User: The target is a macro domain-containing protein from Bacillota, and the binder is a 92-residue minibinder.
Target sequence: MDIRFVKGNIFELQSDAILYFIENSLLEENSKKLVEKAGERILEPLTKISGIEKGECKIIPAFNLISDYVILANLPENLKDYNKNIFKNLIYNVFCEMKKFEIHSLNIDYSFLTEKYSSEFVNLINEVIDEKSLRISDFLVFMCKS
Starting binder sequence, the first template: MSILKKFGISMEKLIKLTIKQLKKMGMDKDAKELQKRYNEYKKAKKENKSEKKIKETKRQNEKELKESLLLLAIYKGLNSSEEAVRFLLENQ

The predicted pose of the binder on its target:
């Protein structure tokens, strides 16, 4: 696996998929920016997938985005105690979706995650890569600094 | 697209099956968009447009097909694009 830190936002950098974070609040409120960037066609699949539990991810078409797919992920509130395992399971689930859909590159919002969790989240991602033997995978992860 | 090799199916046949299924599901906008992208690619090839233009229309067509297969999977409760293609072949 190759992890690269780049300038830009997740919507502007060419990749196979973007990782987009949502909360348990109203899906419409959490996805305003996504709908603005991807266009109206994304509304029906957003409604159809209904809810995403904490630690889950679900994949939808990216439509008008440069990328082909959007992976939606529901983040734990913090990285304390049990929430570290929730976050690690979420990251593993994201990599599993990448395998299922032959996604080889992913944009992650590094600035957002650093604000939310500090840089500690990077260590947890590396732990998942090691524990699941993903170092040899052909994934390219862009850590986007906006 | 590796999915074409896995199932031994042409892009043309897969697109036609996908459009037919999307129409059956009342997803006419999505079916129309896939038809449009396919027609643009076919036109660029038939008219011997530049290599850049043919490559771009091909990329857009493949993107729309990938998106359509994912929509099918979401709406039918399937777990992958491979399962969506299997569904299409079984329900011709």
């Amino acid at each position: 696996m190759d992890i690269r830190f780049v300038k830009g936002n997740i919507f502007e950098l060419q990749s196979d998929a973007i990782l987009y974070f949502i909360e348990n609040s109203l899906l419409e409120e959490n996805s305003k920016k996504l709908v603005e960037k991807a266009g109206e066609r994304i509304l029906e699949p957003l409604t159809k997938i209904s809810g995403i539990e904490k630690g889950e991810c679900k994949i939808i078409p990216a439509f008008n985005l440069i990328s082909d797919y959007v992976i939606l992920a529901n983040l734990p509130e913090n990285l304390k105690d049990y929430n570290k395992n929730i976050f690690k399971n979420l990251i593993y689930n994201v990599f599993c979706e990448m395998k299922k859909f032959e996604i080889h590159s992913l944009n992650i919002d590094y600035s957002f995650l650093t604000e939310k969790y500090s840089s500690e989240f990077v260590n947890l991602i590396n732990e998942v890569i090691d524990e699941k033997s993903l170092r040899i995978s052909d994934f390219l992860v862009f850590m986007c600094k906006s | 697209m590796s999915i074409l090799k896995k199932f031994g199916i042409s892009m043309e046949k897969l697109i036609k099956l996908t459009i037919k299924q999307l129409k059956k599901m009342g997803m006419d906008k999505d079916a129309k968009e896939l038809q449009k992208r396919y027609n643009e690619y076919k036109k660029a090839k038939k008219e011997n447009k530049s290599e850049k233009k043919i490559k771009e229309t091909k990329r857009q067509n493949e993107k729309e097909l990938k998106e359509s297969l994912l929509l099918l999977a979401i709406y039918k409760g399937l777990n992958s694009s491979e399962e969506a293609v299997r569904f299409l072949l079984e329900n011709q």

Expert: Everything said here about structure or binding comes from computation; none of it has been measured.

User: The first trial makes two substitutions in binder helix 4, lysine 66 to phenylalanine and isoleucine 74 to tyrosine. Is this variant a tighter or a looser binder than the template?

Expert: In the template, Lys66 forms a salt bridge with target Asp68 and lies against target Tyr69, while Ile74 packs on target Lys48, Ile49 and Ile60. The variant is predicted to be looser, by a wide margin, so the template stays as it is. The model finds no reliable placement for either new side chain. One likely factor is that phenylalanine has no charge to offer Asp68, but the pair cannot be separated.

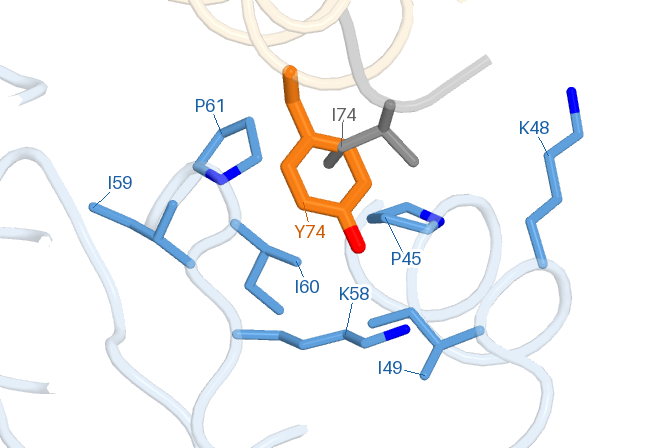
Isoleucine 74 to tyrosine, with the old side chain in gray, the new one in orange, and target residues including Lys48, Ile49 and Ile60 in blue. Dashes in these pictures mark polar contacts in a single prediction; only those that persist from model to model count as bonds in the text.

User: Next is a single substitution in helix 4, lysine 63 to aspartate. Does it leave the predicted affinity intact?

Expert: The side chain of Lys63 hydrogen-bonds to the target backbone at Phe63, Leu65 and Ser67, in the loop that also carries Asp68. No, predicted affinity drops sharply, and lysine stays. Asp63 has no dependable position in the model. Aspartate is shorter and reverses the charge beside a target loop that already has an acidic residue, which probably explains much of the loss.

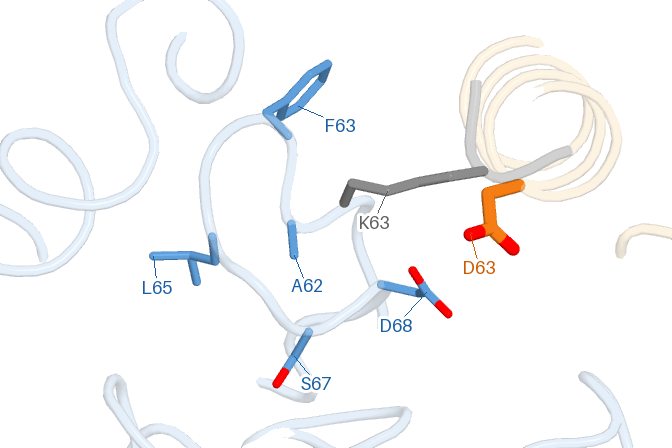
Lysine 63 to aspartate, beside target residues Phe63, Leu65, Ser67 and Asp68.

User: What happens to binding when the binder carries lysine 63 to glutamate together with glutamate 67 to lysine?

Expert: Lys63 holds the loop backbone as before. Glu67, also in helix 4, packs on target Pro61 and Phe63 and hydrogen-bonds to the backbone of Phe63. Binding probably deteriorates badly, on the model's reckoning, and neither change is kept. The binder now sits differently on the target: Glu63 has no lasting contact, while Lys67 reaches Asp68 and pairs with it. That new salt bridge apparently does not make up for the contacts lost, though the trial cannot say which substitution does the harm.

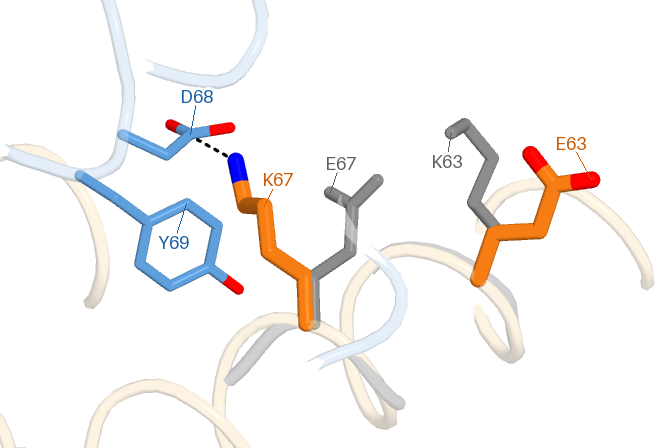
Glutamate 67 to lysine and lysine 63 to glutamate near target Asp68 and Tyr69, with the old binder laid onto the new pose.

User: A short answer, please: what is the expected effect of lysine 66 to tyrosine plus leucine 71 to tyrosine?

Expert: The residues at stake are Lys66, with its Asp68 salt bridge and Tyr69 contact, and Leu71, which packs on target Pro45, Pro61 and Phe63 from the same helix. The pair is expected to diminish binding greatly, so the template is unchanged. Neither tyrosine settles into a trustworthy pose. Tyrosine lacks lysine's charge and is bulkier and more polar than leucine, so either change could contribute.

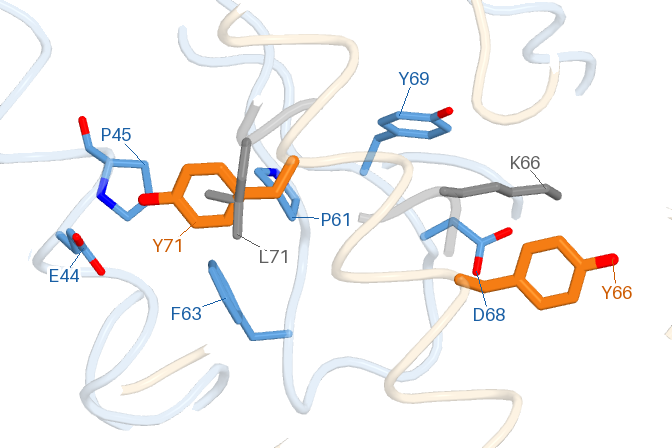
Leucine 71 to tyrosine and lysine 66 to tyrosine, with target residues including Pro45, Pro61, Phe63, Asp68 and Tyr69.

User: Now tyrosine 75 to histidine, in helix 4, with asparagine 79 to aspartate in the loop after it. Does this variant retain less affinity than the template?

Expert: Tyr75 packs on target Lys48, and Asn79 only grazes target Lys100 and Phe101. No, it is predicted to hold more, and both substitutions enter the template. His75 still lies against Lys48 and now also packs on and hydrogen-bonds to target Glu44. Asp79 makes no more contact than asparagine did, though its neighbor Ser80 now rests on Lys100. The polar partner for Glu44 is a plausible source of the gain, but the two changes are not tested apart.

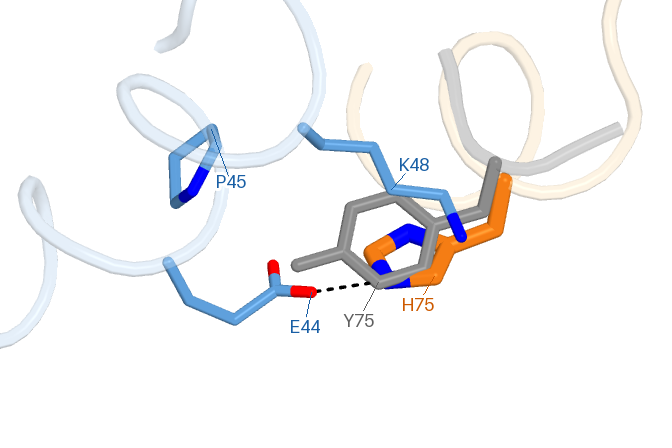
Tyrosine 75 to histidine, beside target Glu44, Pro45 and Lys48.

User: Lysine 66 to arginine keeps the positive charge. Is that variant tighter or looser than the new template?

Expert: Lys66 is the salt-bridge partner of target Asp68. Looser, according to the prediction, clearly but not drastically, so lysine remains. Arg66 makes the same salt bridge, so the listed contacts do not explain the loss. What the trial does suggest is that charge alone is not enough at this position.

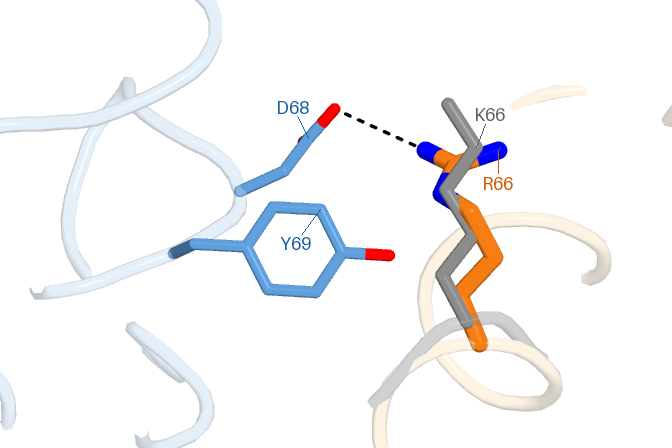
Lysine 66 to arginine, near target Asp68 and Tyr69.

User: Does alanine 73 to valine, again in helix 4, leave predicted affinity intact?

Expert: Ala73 has no steady contact with the target. No, predicted affinity increases, and Val73 joins the template. The valine packs on target Phe101, while Leu71 gives up its contact with target Phe63. The larger nonpolar side chain probably pays for itself by covering an aromatic residue that alanine is too small to reach.

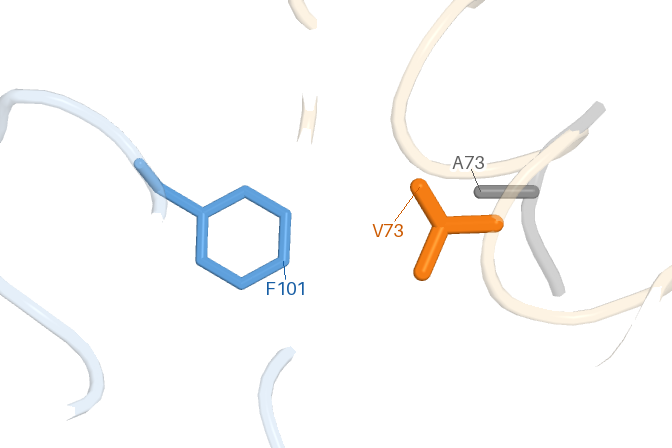
Alanine 73 to valine, facing target Phe101.

User: What happens to binding with lysine 29 to serine, in helix 3, and lysine 63 to arginine?

Expert: Lys29 packs on target Arg41, and Lys63 bonds to the backbone of the Phe63, Leu65 and Ser67 loop. Binding probably deteriorates in the model, plainly though not hugely, and both lysines stay. Ser29 loses touch with the target. Arg63 keeps all three backbone bonds and adds a salt bridge to Asp68, but Lys66 loses its own bridge to that aspartate and its contact with Tyr69. Two basic side chains may be competing for one acidic partner; the share due to Ser29 is unknown.

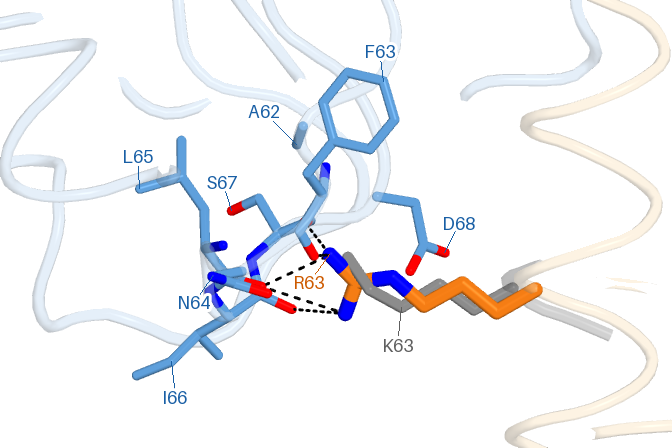
Lysine 63 to arginine, beside target residues including Phe63, Leu65, Ser67 and Asp68.

User: In brief, what is the expected effect of isoleucine 3 to histidine, in helix 1, with leucine 70 to tyrosine, in helix 4?

Expert: Ile3 hardly meets target Glu102. Leu70 is far more buried, packing on target Ile59, Ile60, Pro61, Tyr69 and Phe101. The pair is expected to diminish binding severely, and the template holds. Neither new residue has a pose the model trusts. A larger side chain with a polar hydroxyl seems ill suited to Leu70's nonpolar surroundings, although His3 may also play a part.

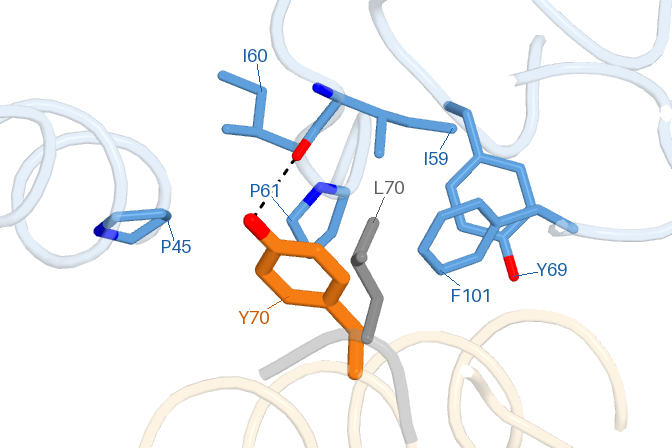
Leucine 70 to tyrosine, among target Pro45, Ile59, Ile60, Pro61, Tyr69 and Phe101.

User: Does lysine 29 to arginine, combined with glutamate 67 to lysine, retain less affinity than the template?

Expert: Lys29 lies against target Arg41; Glu67 packs on Pro61 and Phe63 and bonds to the Phe63 backbone. Yes, it is predicted to retain much less, and neither substitution is adopted. Arg29 and Lys67 both end up close to Arg41 with the same charge. Lys67 still packs on Pro61 and Phe63, but binder Glu64 loses its salt bridge with Arg41. Crowding positive charge around Arg41 is the likely trouble, with the blame undivided.

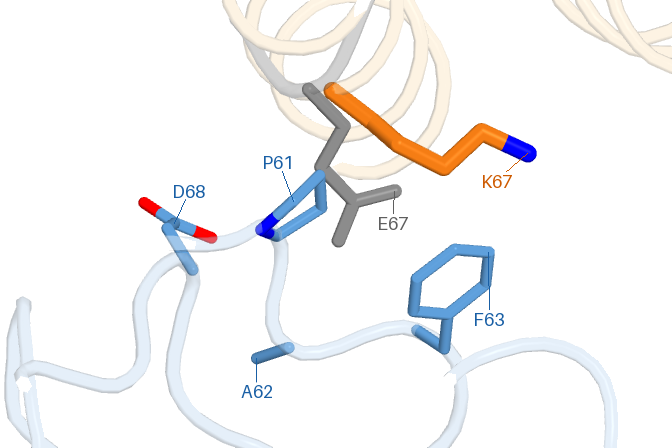
Glutamate 67 to lysine, near target Pro61, Ala62, Phe63 and Asp68.

User: Serine 2 to glutamate, in helix 1, is tried with glutamate 67 to lysine. Tighter or looser?

Expert: Ser2 hydrogen-bonds to target Glu102, and Glu67 has the Pro61 and Phe63 contacts already described. Looser by a large predicted margin, so the template carries on unaltered. Glu2 now faces Glu102 with like charge, and Lys67 does the same with Arg41. Lys63 also loses its bonds to the backbone of Phe63 and Ser67. Repulsion at both sites is a reasonable inference, but its division between them is not known.

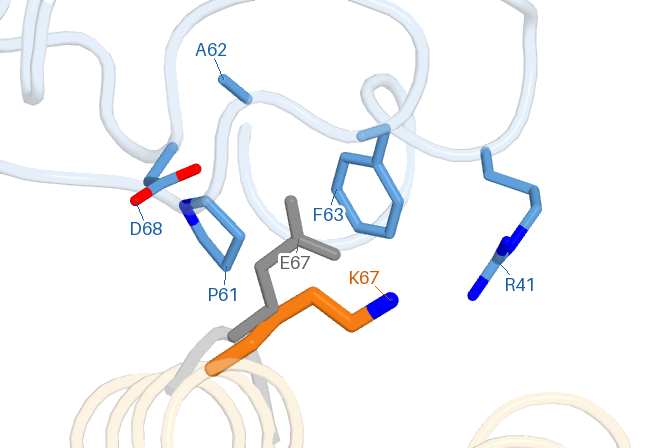
Glutamate 67 to lysine, beside target Arg41, Pro61, Ala62, Phe63 and Asp68.

User: Does the pair valine 73 to leucine and histidine 75 to tyrosine leave predicted affinity intact?

Expert: Val73 packs on target Phe101; His75 packs on Lys48 and hydrogen-bonds to Glu44. No, predicted affinity drops, to a moderate degree, and valine and histidine are retained. Leu73 still covers Phe101, and Tyr75 touches Glu44 and Lys48 but without the hydrogen bond. Ile74, between them, loses its contact with Ile49. The missing bond to Glu44 may matter, though the leucine cannot be ruled out.

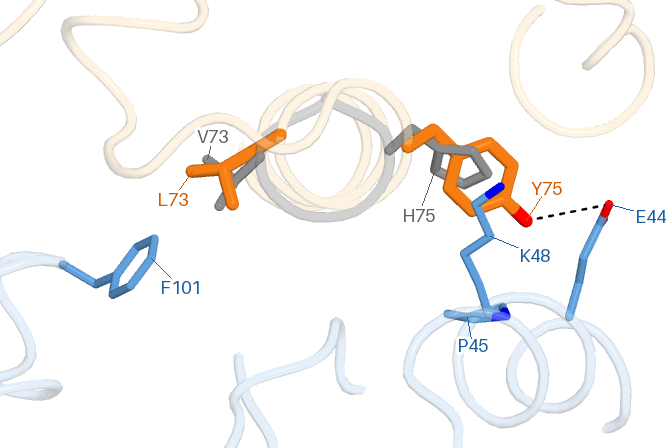
Histidine 75 to tyrosine and valine 73 to leucine, with target Glu44, Pro45, Lys48 and Phe101.

User: What happens to binding when serine 80, in the loop after helix 4, becomes glutamine?

Expert: Ser80 packs on target Lys100. Binding probably stays level in the model, and the template keeps serine. Gln80 only skims Lys100 and Phe101, and Val73 loses its hold on Phe101, yet Asp79 gains a salt bridge with Lys100. These gains and losses may roughly cancel.

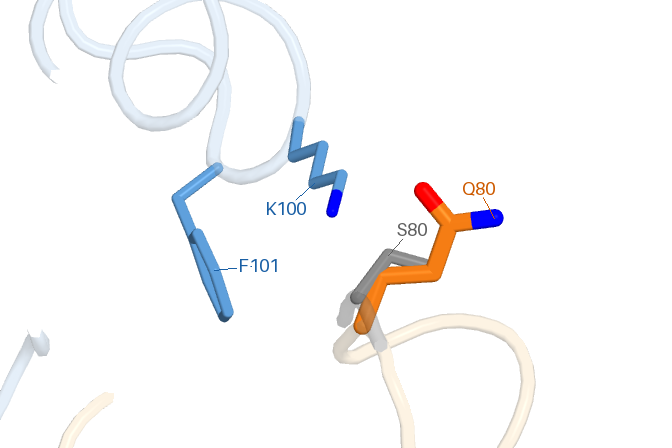
Serine 80 to glutamine, near target Lys100 and Phe101.

User: And the expected effect, in short, of glutamate 67 to isoleucine with aspartate 79 to asparagine?

Expert: Glu67 packs on Pro61 and Phe63 and bonds to the Phe63 backbone, while Asp79 scarcely meets Lys100 and Phe101. The pair is expected to have no real effect, and the template is not changed. Ile67 keeps the packing but not the hydrogen bond; Asn79 is as peripheral as aspartate. A nonpolar side chain probably suits Pro61 and Phe63 well enough to offset the lost bond.

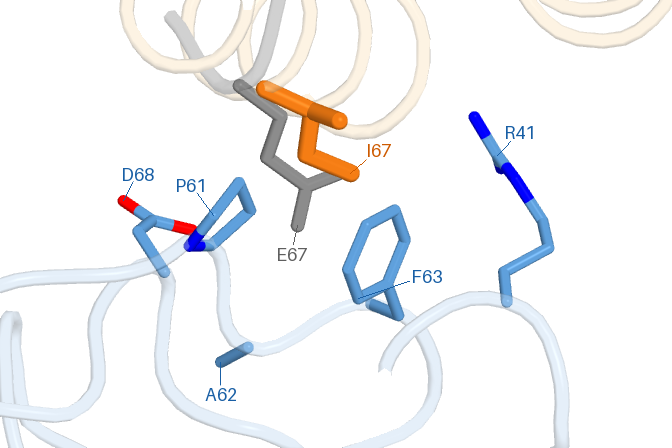
Glutamate 67 to isoleucine, beside target Arg41, Pro61, Ala62, Phe63 and Asp68.

User: Does leucine 70 to phenylalanine, made alone, retain less affinity than the template?

Expert: Leu70 has the broadest nonpolar contact of the interface, touching Ile59, Ile60, Pro61, Tyr69 and Phe101. Yes, much less is predicted to remain, so leucine stays. Phe70 keeps all of those contacts except Ile60, but contacts elsewhere go: Ser2 with Glu102, Ile74 with Ile49 and Ser80 with Lys100. The bulkier ring probably fits poorly in a site already filled by leucine.

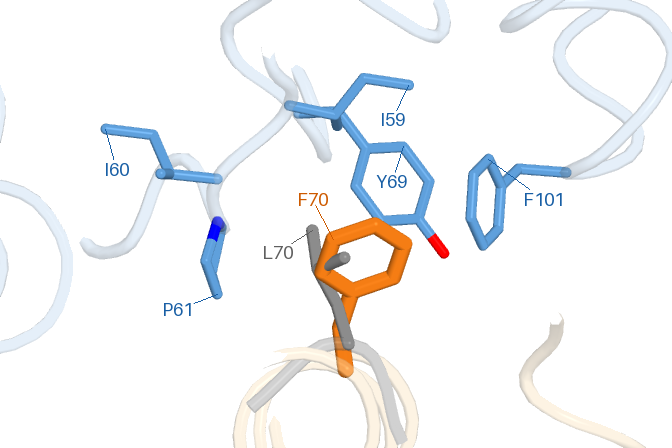
Leucine 70 to phenylalanine, among target Ile59, Ile60, Pro61, Tyr69 and Phe101.

User: Is the serine 2 to valine variant tighter or looser than the template?

Expert: Ser2 hydrogen-bonds to target Glu102 from helix 1. Neither; predicted affinity matches the template, which keeps its serine. Val2 has no steady contact, but nearby Lys6 forms a salt bridge with Glu102. That charged pairing may stand in for the lost hydrogen bond.

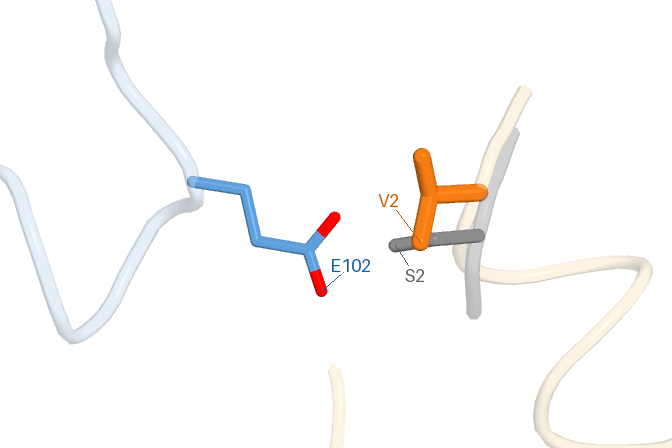
Serine 2 to valine, near target Glu102.

User: Which design is best after all of these trials, and what does it teach about this target?

Expert: The best is the template that carries histidine 75, aspartate 79 and valine 73, and it is predicted to bind better than the starting design.
Final binder sequence: MSILKKFGISMEKLIKLTIKQLKKMGMDKDAKELQKRYNEYKKAKKENKSEKKIKETKRQNEKELKESLLLLVIHKGLDSSEEAVRFLLENQ

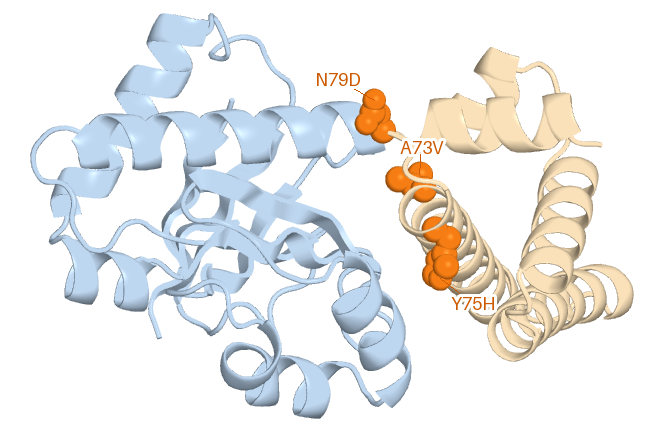
The whole final complex, with the target in pale blue, the binder in pale orange, and the side chains that differ from the start shown as orange spheres.

User: So what does this target want from a binder?

Expert: The predictions favor a helix 4 that combines a nonpolar center with well-placed charge. Leucine suits position 70, against Ile59, Ile60, Pro61, Tyr69 and Phe101; phenylalanine alone is costly there. Leu71 and Ile74 also serve as nonpolar contacts, and tyrosine at either fares badly, though only in combination with a change at position 66. Valine at 73 is a clear gain over alanine because it reaches Phe101.

Lysine is favored at 63, where it holds the loop backbone, and acidic replacements are best avoided. Lysine is also favored at 66, facing Asp68, where even arginine is weaker. Histidine at 75, beside Glu44 and Lys48, appears in the better design both times it is compared with tyrosine, but always alongside another change.

Around Arg41, the acidic residues Asp30, Glu33 and Glu64 fit well, and added positive charge looks unwise: every variant with lysine at 67 does much worse, always with a partner substitution. Isoleucine at 67 seems tolerable. Near Glu102, serine or valine at position 2 is predicted to serve equally well, while glutamate is a risk. Positions 79 and 80, at the edge by Lys100, appear forgiving.